Scientist: The target is a tail assembly protein, or possibly one domain of it, with this sequence: MKLNDRLIDSFEFRGKTYPINLSFNRVLDVFDVIKDTFLNEFEKCLICIDILLDRDDLPLELSLELWIYIKEHFIDKERKQKPQLDIKGNPMPTLEKPEEHKKIIDFTADASYIYASFRQAYQINLFKEHDRLHWMEFTTLLDALPDNSIMQRIIAIRQWEDDGKGDKEHRNNMRKLKAKYSLDDGEEEDDGS

The starting minibinder is: MTDEEIEARARRLLELVPEPDEDDYRRLYEAIQRAAREGWRDNARGRIEVYRLAREIREAKAQ

Co-folded model of the target and the binder:
Amino acid sequence: MKLNDRLIDSFEFRGKTYPINLSFNRVLDVFDVIKDTFLNEFEKCLICIDILLDRDDLPLELSLELWIYIKEHFIDKERKQKPQLDIKGNPMPTLEKPEEHKKIIDFTADASYIYASFRQAYQINLFKEHDRLHWMEFTTLLDALPDNSIMQRIIAIRQWEDDGKGDKEHRNNMRKLKAKYSLDDGEEEDDGS
Amino acid sequence: MTDEEIEARARRLLELVPEPDEDDYRRLYEAIQRAAREGWRDNARGRIEVYRLAREIREAKAQ
């Protein structure tokens, strides 16, 4: 991110320039589509192209190619685990199971906490920022939330692990809070994709 | 959004539906029309619901 560059509002694909709306609310709508279990992949593609490009008149094959490009470059946030390096700088083998990287934030479950944190920290009303606040701006501000914001406190609670050390009353309270704010209702592990 | 644009969108969505009938077209047209009254470009949720309706119609015909 460079401050003297424009936020992404278009891209080139095979010699043609496409305007794209990457406002945070549009990207969140795309995430809802991707997670949908009723729609098939072709329907998801058409909807996401319609949401992001305001286009429903492109040939299906082009829409699929554009969607693959857009998803890969602007939407897909999952990062592969970087290999750890040994003392010689060689990659160490990683476990074959890409472990249970549990979610720390869920944009649906945590919507009220994110909203309140932006109000508290920035005096920003996210509902008034629809189609104004770019996804890059939103994620940057989300990551920069101060430690005393409710969203950051919930993140810290979710990341806390009971190691048996420290004050007993504090650990007991943290266990209660961790259960209260858990994203794992015993069933959420099937969110795997 | 003009009546012609609504019709064009409904016709394109019908291409996703096998053996579409006039009721299928009417349902899609009316859904697009409702979403457009709230501002088509500003109503991503309404647009999503239109595509879900098209899927629902297709599923019903696959039965």

Colleague: All structures here are computed, and the effect of each swap is inferred from those predictions, not measured.

Scientist: The first trial swaps the binder's Q to R at position 33, in helix 2, and K to R at position 61, in helix 3. What happens?

Colleague: Neither original residue has a steady hold on the target. Computed binding goes down sharply. The arginines make no lasting contact either, so the contacts don't explain the loss. The starting design remains the baseline.

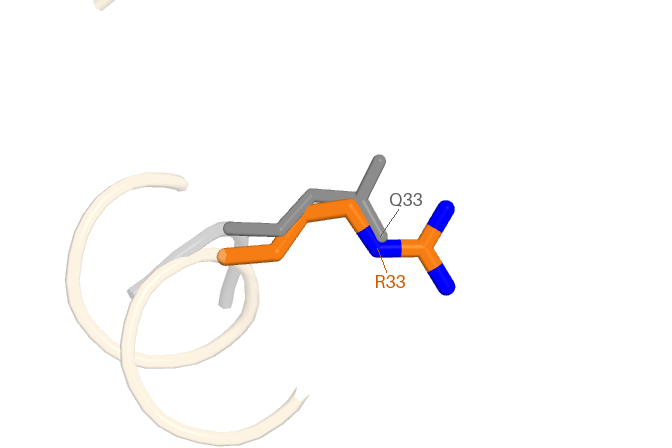
Q to R at binder position 33, with no target residue near enough to draw; close-ups show old side chains in gray, new ones in orange and target residues in blue. Each close-up shows one of several predicted models, with close polar atoms joined by dashes; the description keeps to bonds found in a majority of the models.

Scientist: What about A to V at position 54, in helix 3?

Colleague: The alanine has no regular partner on the target. Predicted binding is reduced, and the swap is dropped. Valine finds no partner either, but the target's I51 now rests against binder R47 instead of A44. Perhaps the branched side chain subtly changes how the helix sits.

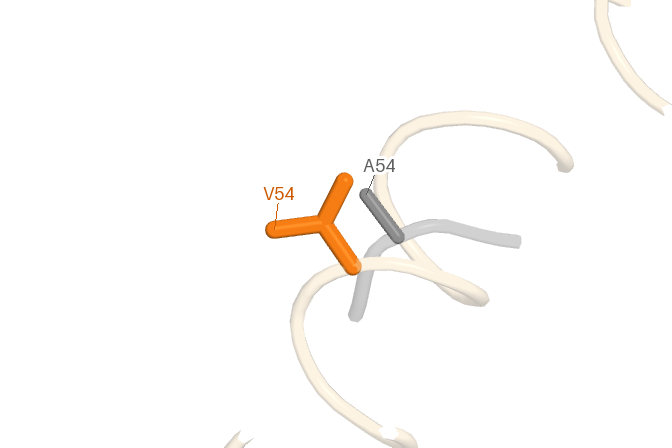
A to V at binder position 54, with no target residue within drawing range.

Scientist: Suppose A to V at position 54 comes together with A to G at position 44.

Colleague: A44, also in helix 3, lies against the target's D29 and I51. The pair brings a predicted gain and becomes the baseline. G44 only grazes D29, while binder I48 picks up target I47 and binder E56 picks up target F38. Since valine alone was a loss, glycine makes the difference in this combination, possibly by letting the helix settle differently once the methyl group is gone. Glycine without the valine is untested.

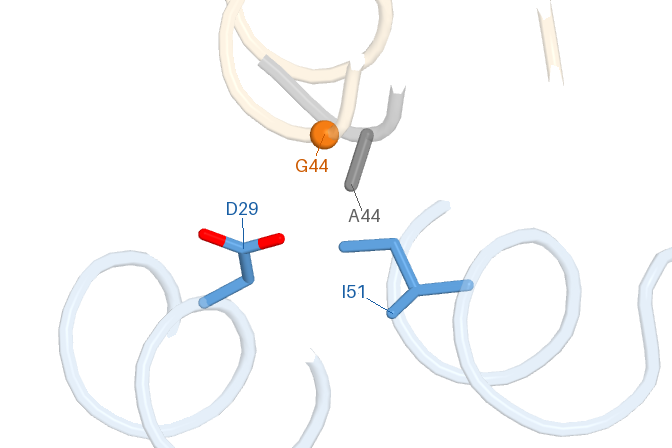
A to G at binder position 44, beside target D29 and I51.

Scientist: How about R to K at position 9 with R to V at position 52?

Colleague: R9, in helix 1, forms salt bridges with the target's D50 and D56. R52, in helix 3, pairs with target D36 and leans on F38 and L39. The predicted loss is large, and the binder can no longer be placed reliably. Lysine keeps the charge but is shorter, while valine gives up both charge and reach. Either could be responsible, and neither is kept.

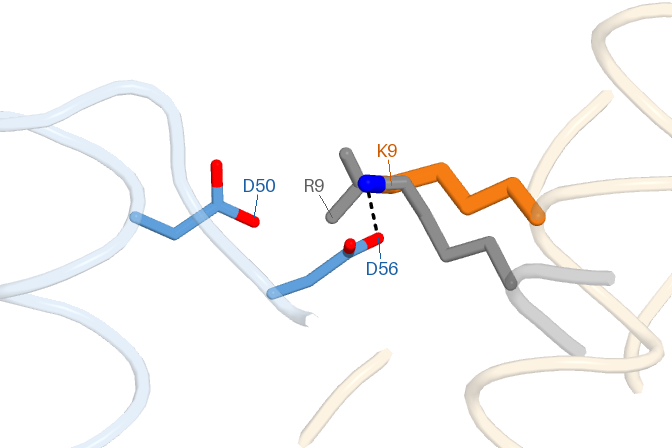
R to K at binder position 9, near target D50 and D56.

Scientist: And E to Y at position 56 of the binder?

Colleague: That helix 3 glutamate touches the target's F38. Predicted binding is essentially unchanged, so the baseline stands. Tyrosine touches F38 too, and an aromatic ring apparently offers no advantage there.

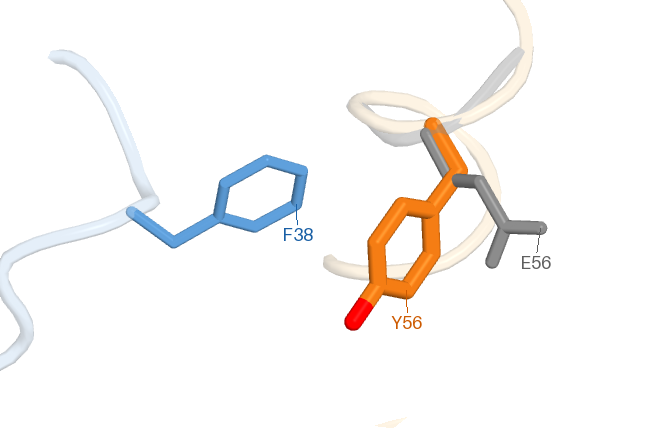
E to Y at binder position 56, next to target F38.

Scientist: What comes of R to G at position 12 plus R to Y at position 47?

Colleague: R12, in helix 1, makes a salt bridge to target D56 and lies against D57. R47, in helix 3, bridges to target D50 and D54 and hydrogen-bonds to the D50 backbone, despite the target's positive R26 nearby. This variant is expected to be a far weaker binder, with no trustworthy bound arrangement, and is discarded. Both swaps remove positive charge facing aspartates, a plausible cause, though their shares can't be separated.

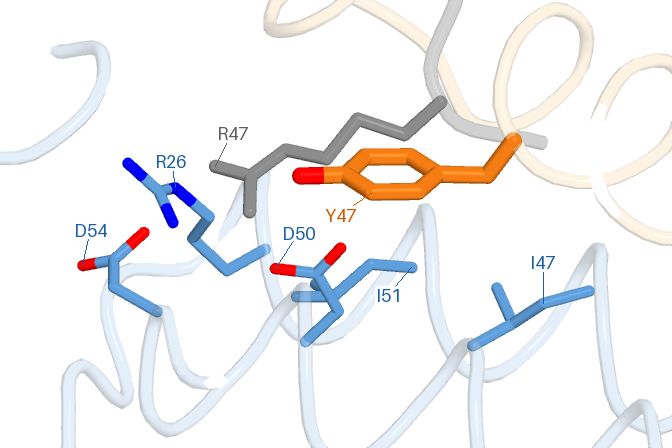
R to Y at binder position 47, among target R26, I47, D50, I51 and D54.

Scientist: Take Y to I at position 51 and R to L at position 55, both in helix 3.

Colleague: Y51 sits against the target's L46, I47 and D50, hydrogen-bonding to the last. R55 lies along target F38, hydrogen-bonds to its backbone and pairs with E43. Computed binding falls steeply, the binder's position becomes uncertain, and the baseline stays. Neither aliphatic replacement can supply those polar bonds, although the pair doesn't reveal which matters more.

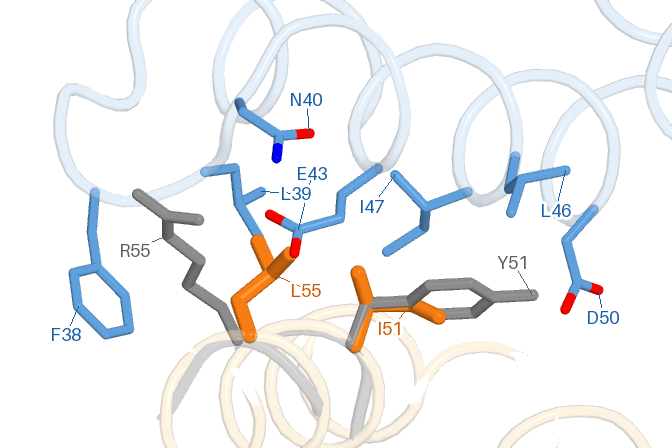
Y to I at binder position 51 and R to L at position 55, overlaid on the earlier design's pose, with target F38, E43, L46, I47 and D50.

Scientist: What does R to A at position 12 do on its own?

Colleague: This is the arginine that reaches the target's D56 and D57. The variant is predicted to bind much more weakly and is set aside. Alanine hardly reaches D56, and binder E56 also leaves target F38. With the swap isolated, the long, positive side chain looks important for holding this acidic loop.

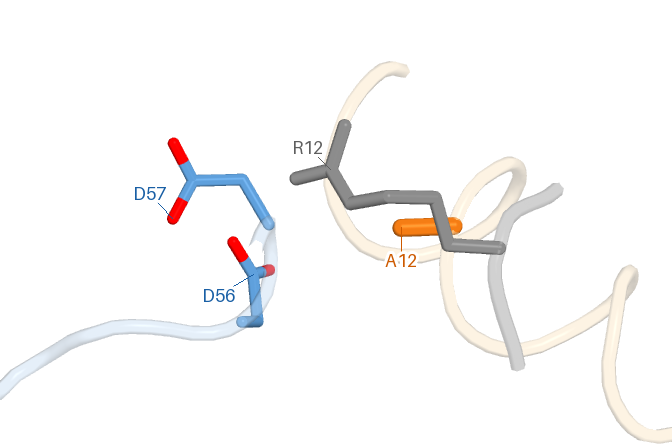
R to A at binder position 12, facing target D56 and D57.

Scientist: Consider L to F at position 16 alongside R to S at position 47.

Colleague: In the baseline, L16 of helix 1 nestles against target F42 and L46, and R47 pairs with target D50 and D54. There is a large predicted loss, with no dependable placement of the binder, so both swaps go. Serine can't replace the salt bridges, and phenylalanine might crowd its neighbors, but neither can be blamed individually.

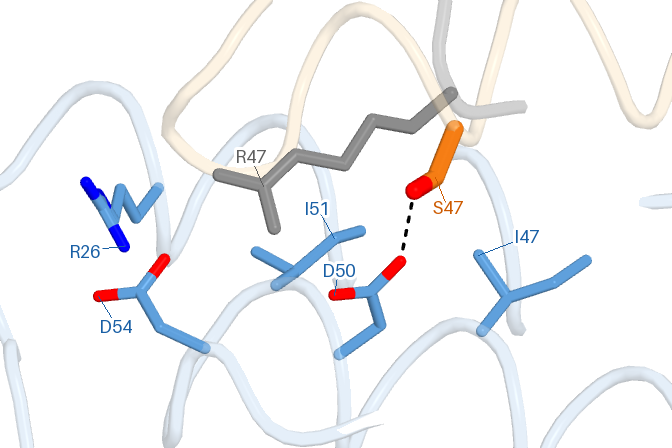
R to S at binder position 47, shown with target R26, I47, D50, I51 and D54.

Scientist: And R to P at position 47, with nothing else changed?

Colleague: Again the starting point is the arginine engaging the target's D50 and D54. Predicted binding is greatly reduced, and the baseline holds. Proline merely brushes target I47 and D50, and the binder shifts. Its L16 leaves target L46, its R41 loses a backbone hydrogen bond to target R26, and its Y51 loses the bond to D50. Besides removing the charge, proline may distort helix 3, which would account for damage so widespread.

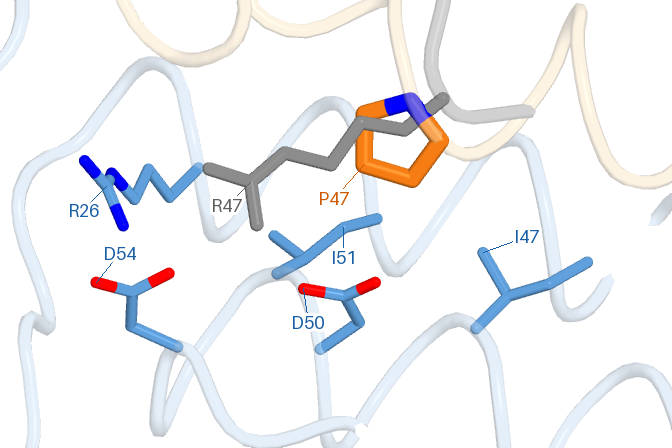
R to P at binder position 47, with target R26, I47, D50, I51 and D54 around it.

Scientist: What if L to V at position 16 is combined with R to H at position 41?

Colleague: L16 touches the target's F42 and L46. R41, in a binder loop, hydrogen-bonds through its backbone to target R26 and forms a salt bridge with D54. Computed binding drops a long way, and the pair is not kept. The shorter valine loses steady contact. Histidine keeps the backbone bond, but its salt bridge gives way to a hydrogen bond. Elsewhere, binder R55 gains target L39 and binder I48 loses target I47. Poorer hydrophobic packing, weaker charge pairing or both could be the cause.

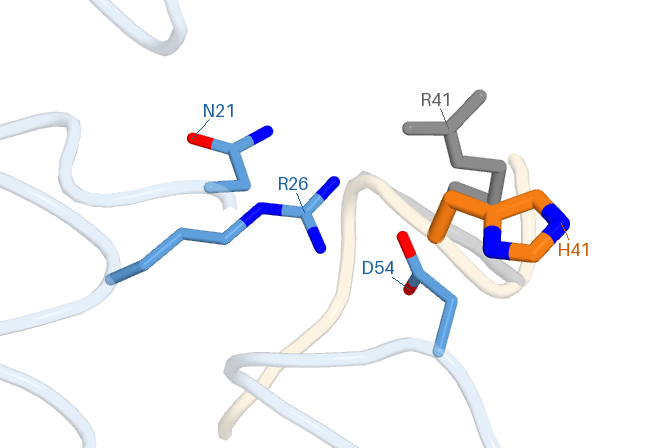
R to H at binder position 41, near target N21, R26 and D54.

Scientist: How does R to Y at position 9 fare?

Colleague: R9 spans the target's D50 and D56. The result is expected to be a much weaker binder, and it has no reliable bound position, so the arginine stays. A neutral ring can't form salt bridges, which suggests that charge pairing here helps anchor helix 1.

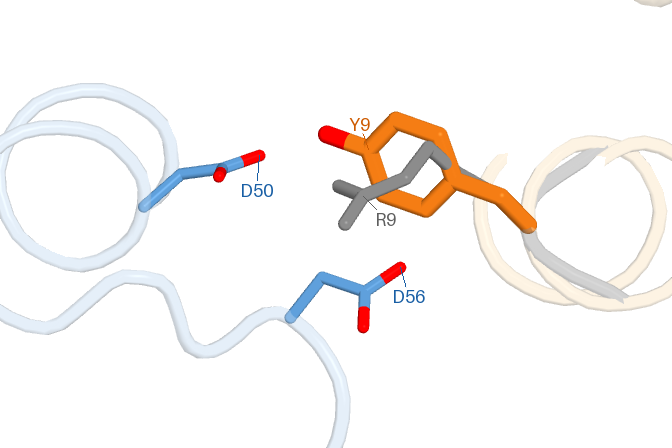
R to Y at binder position 9, overlaid on the earlier design's pose, with target D50 and D56.

Scientist: Then R to L at position 47?

Colleague: Besides its bonds to target D50 and D54, the arginine rests against D50. The swap gives a large predicted loss and is dropped. Leucine still rests on D50 but makes none of the polar bonds. Binder R55 gains target L39, while binder I48 and E56 lose target I47 and F38. Leucine suits a helix, so backbone disruption is an unlikely explanation. Missing charge is what all the replacements at this position have in common.

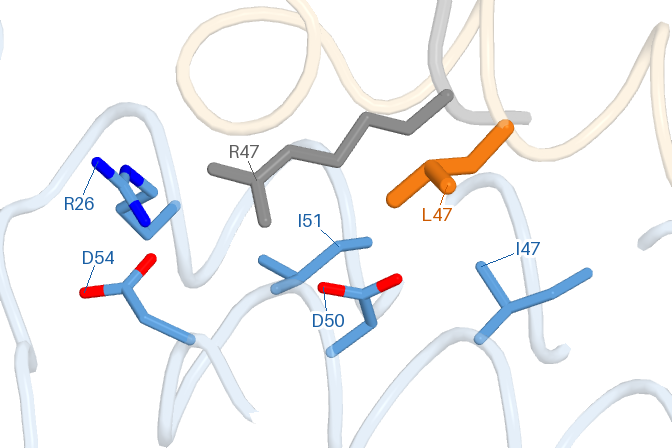
L in place of R at binder position 47, beside target R26, I47, D50, I51 and D54.

Scientist: What about D to S at position 42 of the binder?

Colleague: This loop aspartate sits close to the target's D131, negative against negative. Predicted binding is improved, and the swap joins G44 and V54 in the baseline. Serine has only a glancing contact with D131, and binder E56 no longer touches target F38. With no new bond formed, the benefit probably comes from relieving repulsion.

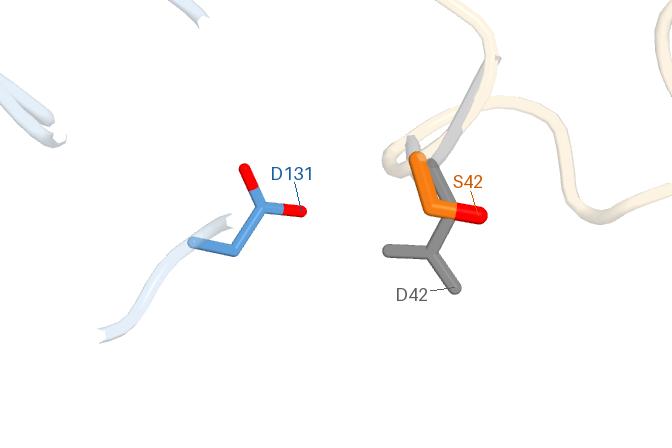
D to S at binder position 42, opposite target D131.

Scientist: What happens with Y to F at position 51?

Colleague: The tyrosine covers target L46 and I47 and hydrogen-bonds to D50. Computed binding goes down, so tyrosine is retained. Phenylalanine still covers the hydrophobic residues but loses D50, and binder R47 now touches target I51. Only the hydroxyl has been removed, so its hydrogen bond appears to contribute.

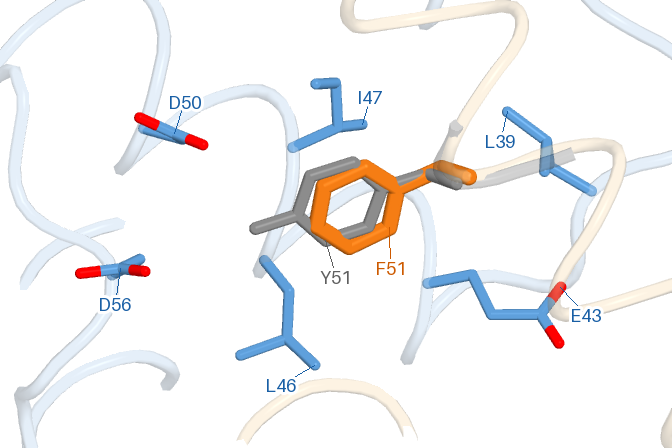
Y to F at binder position 51, with target L46, I47 and D50 among the surrounding residues.

Scientist: And Y to R at position 51?

Colleague: It replaces the same ring on the target's L46 and I47, with its hydroxyl bonded to D50. This version is predicted to bind more weakly, leaving the baseline as it is. Arginine keeps the hydrophobic contacts and makes a salt bridge to D50, so the contacts alone don't explain it. A flexible chain may fit less snugly than a ring, and D50 already pairs with the binder's R9 and R47.

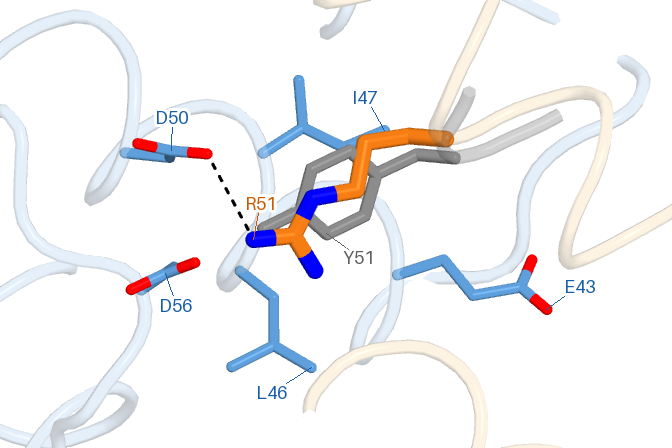
Y to R at binder position 51, near target E43, L46, I47, D50 and D56.

Scientist: How about R to S at position 52?

Colleague: R52 pairs with the target's D36 while lying across F38 and L39. Predicted binding is strongly reduced, and the swap is not carried forward. Serine barely reaches L39 and misses the others. The arginine likely serves twice over, with its charged tip on the aspartate and its long stem on the hydrophobic side chains.

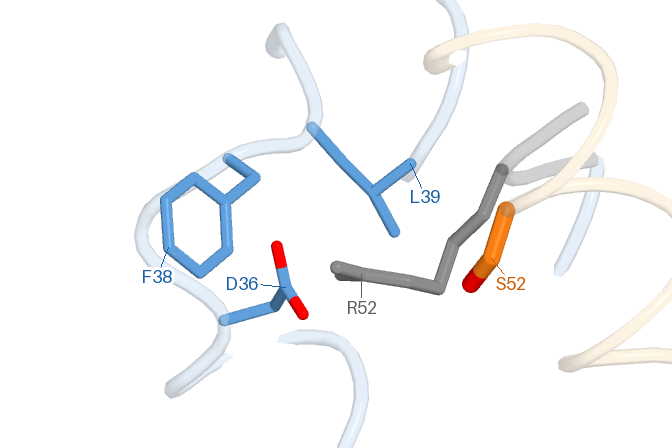
R to S at binder position 52, facing target D36, F38 and L39.

Scientist: And R to Y at position 55?

Colleague: R55 lies against target F38, bonds to its backbone and forms a salt bridge with E43. The predicted loss is large, so the baseline is kept. Tyrosine retains only the packing against F38. Covering that ring seems insufficient without the polar bonds.

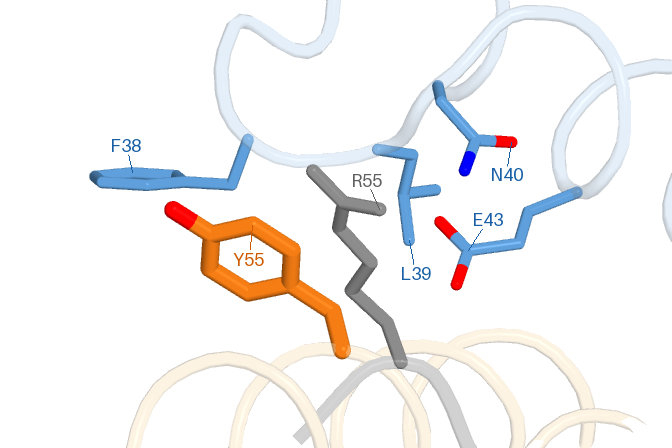
R to Y at binder position 55, alongside target F38, L39, N40 and E43.

Scientist: Which design comes out best overall?

Colleague: The one carrying D to S at position 42, A to G at position 44 and A to V at position 54. It is expected to be a much stronger binder than the start, and its interface is modelled with confidence.

Its sequence is: MTDEEIEARARRLLELVPEPDEDDYRRLYEAIQRAAREGWRSNGRGRIEVYRLVREIREAKAQ

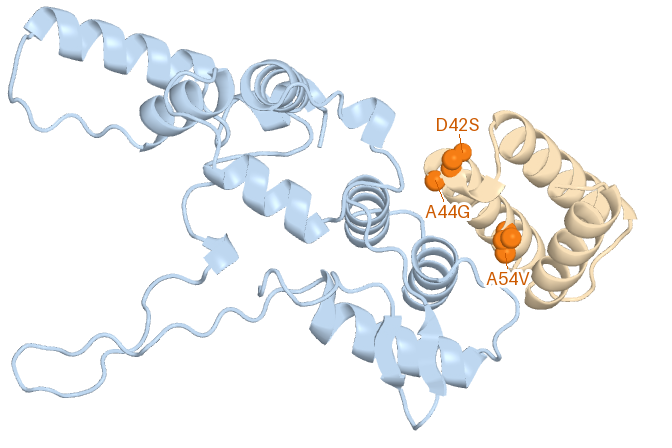
The final complex, with the target in pale blue, the binder in pale orange and the side chains that differ from the start as orange spheres.

Scientist: So what does this target want from a binder?

Colleague: The predictions favor long, positive side chains reaching its acidic residues. Binder R9 meets target D50 and D56, R12 meets D56, R47 meets D50 and D54, R52 meets D36, and R55 meets E43 and the F38 backbone. Each has a single swap showing a large predicted loss when the arginine goes. Binder R41 and R58 also pair with target D54 and E43, though neither is tested alone.

Among these charges, the predictions favor tyrosine at binder position 51, with its ring on target L46 and I47 and its hydroxyl on D50. Binder L16 supplies hydrophobic contact with target L46, as I48 does with target V33 and I51, but their individual worth is unresolved. A small neutral residue suits position 42, and glycine suits 44, at least alongside V54.

They disfavor an acidic side chain facing target D131, proline at binder position 47, and trading the anchoring arginines for short or hydrophobic residues. Extra arginine is no general remedy, since it brings a predicted loss at position 51 and at 33 and 61 together.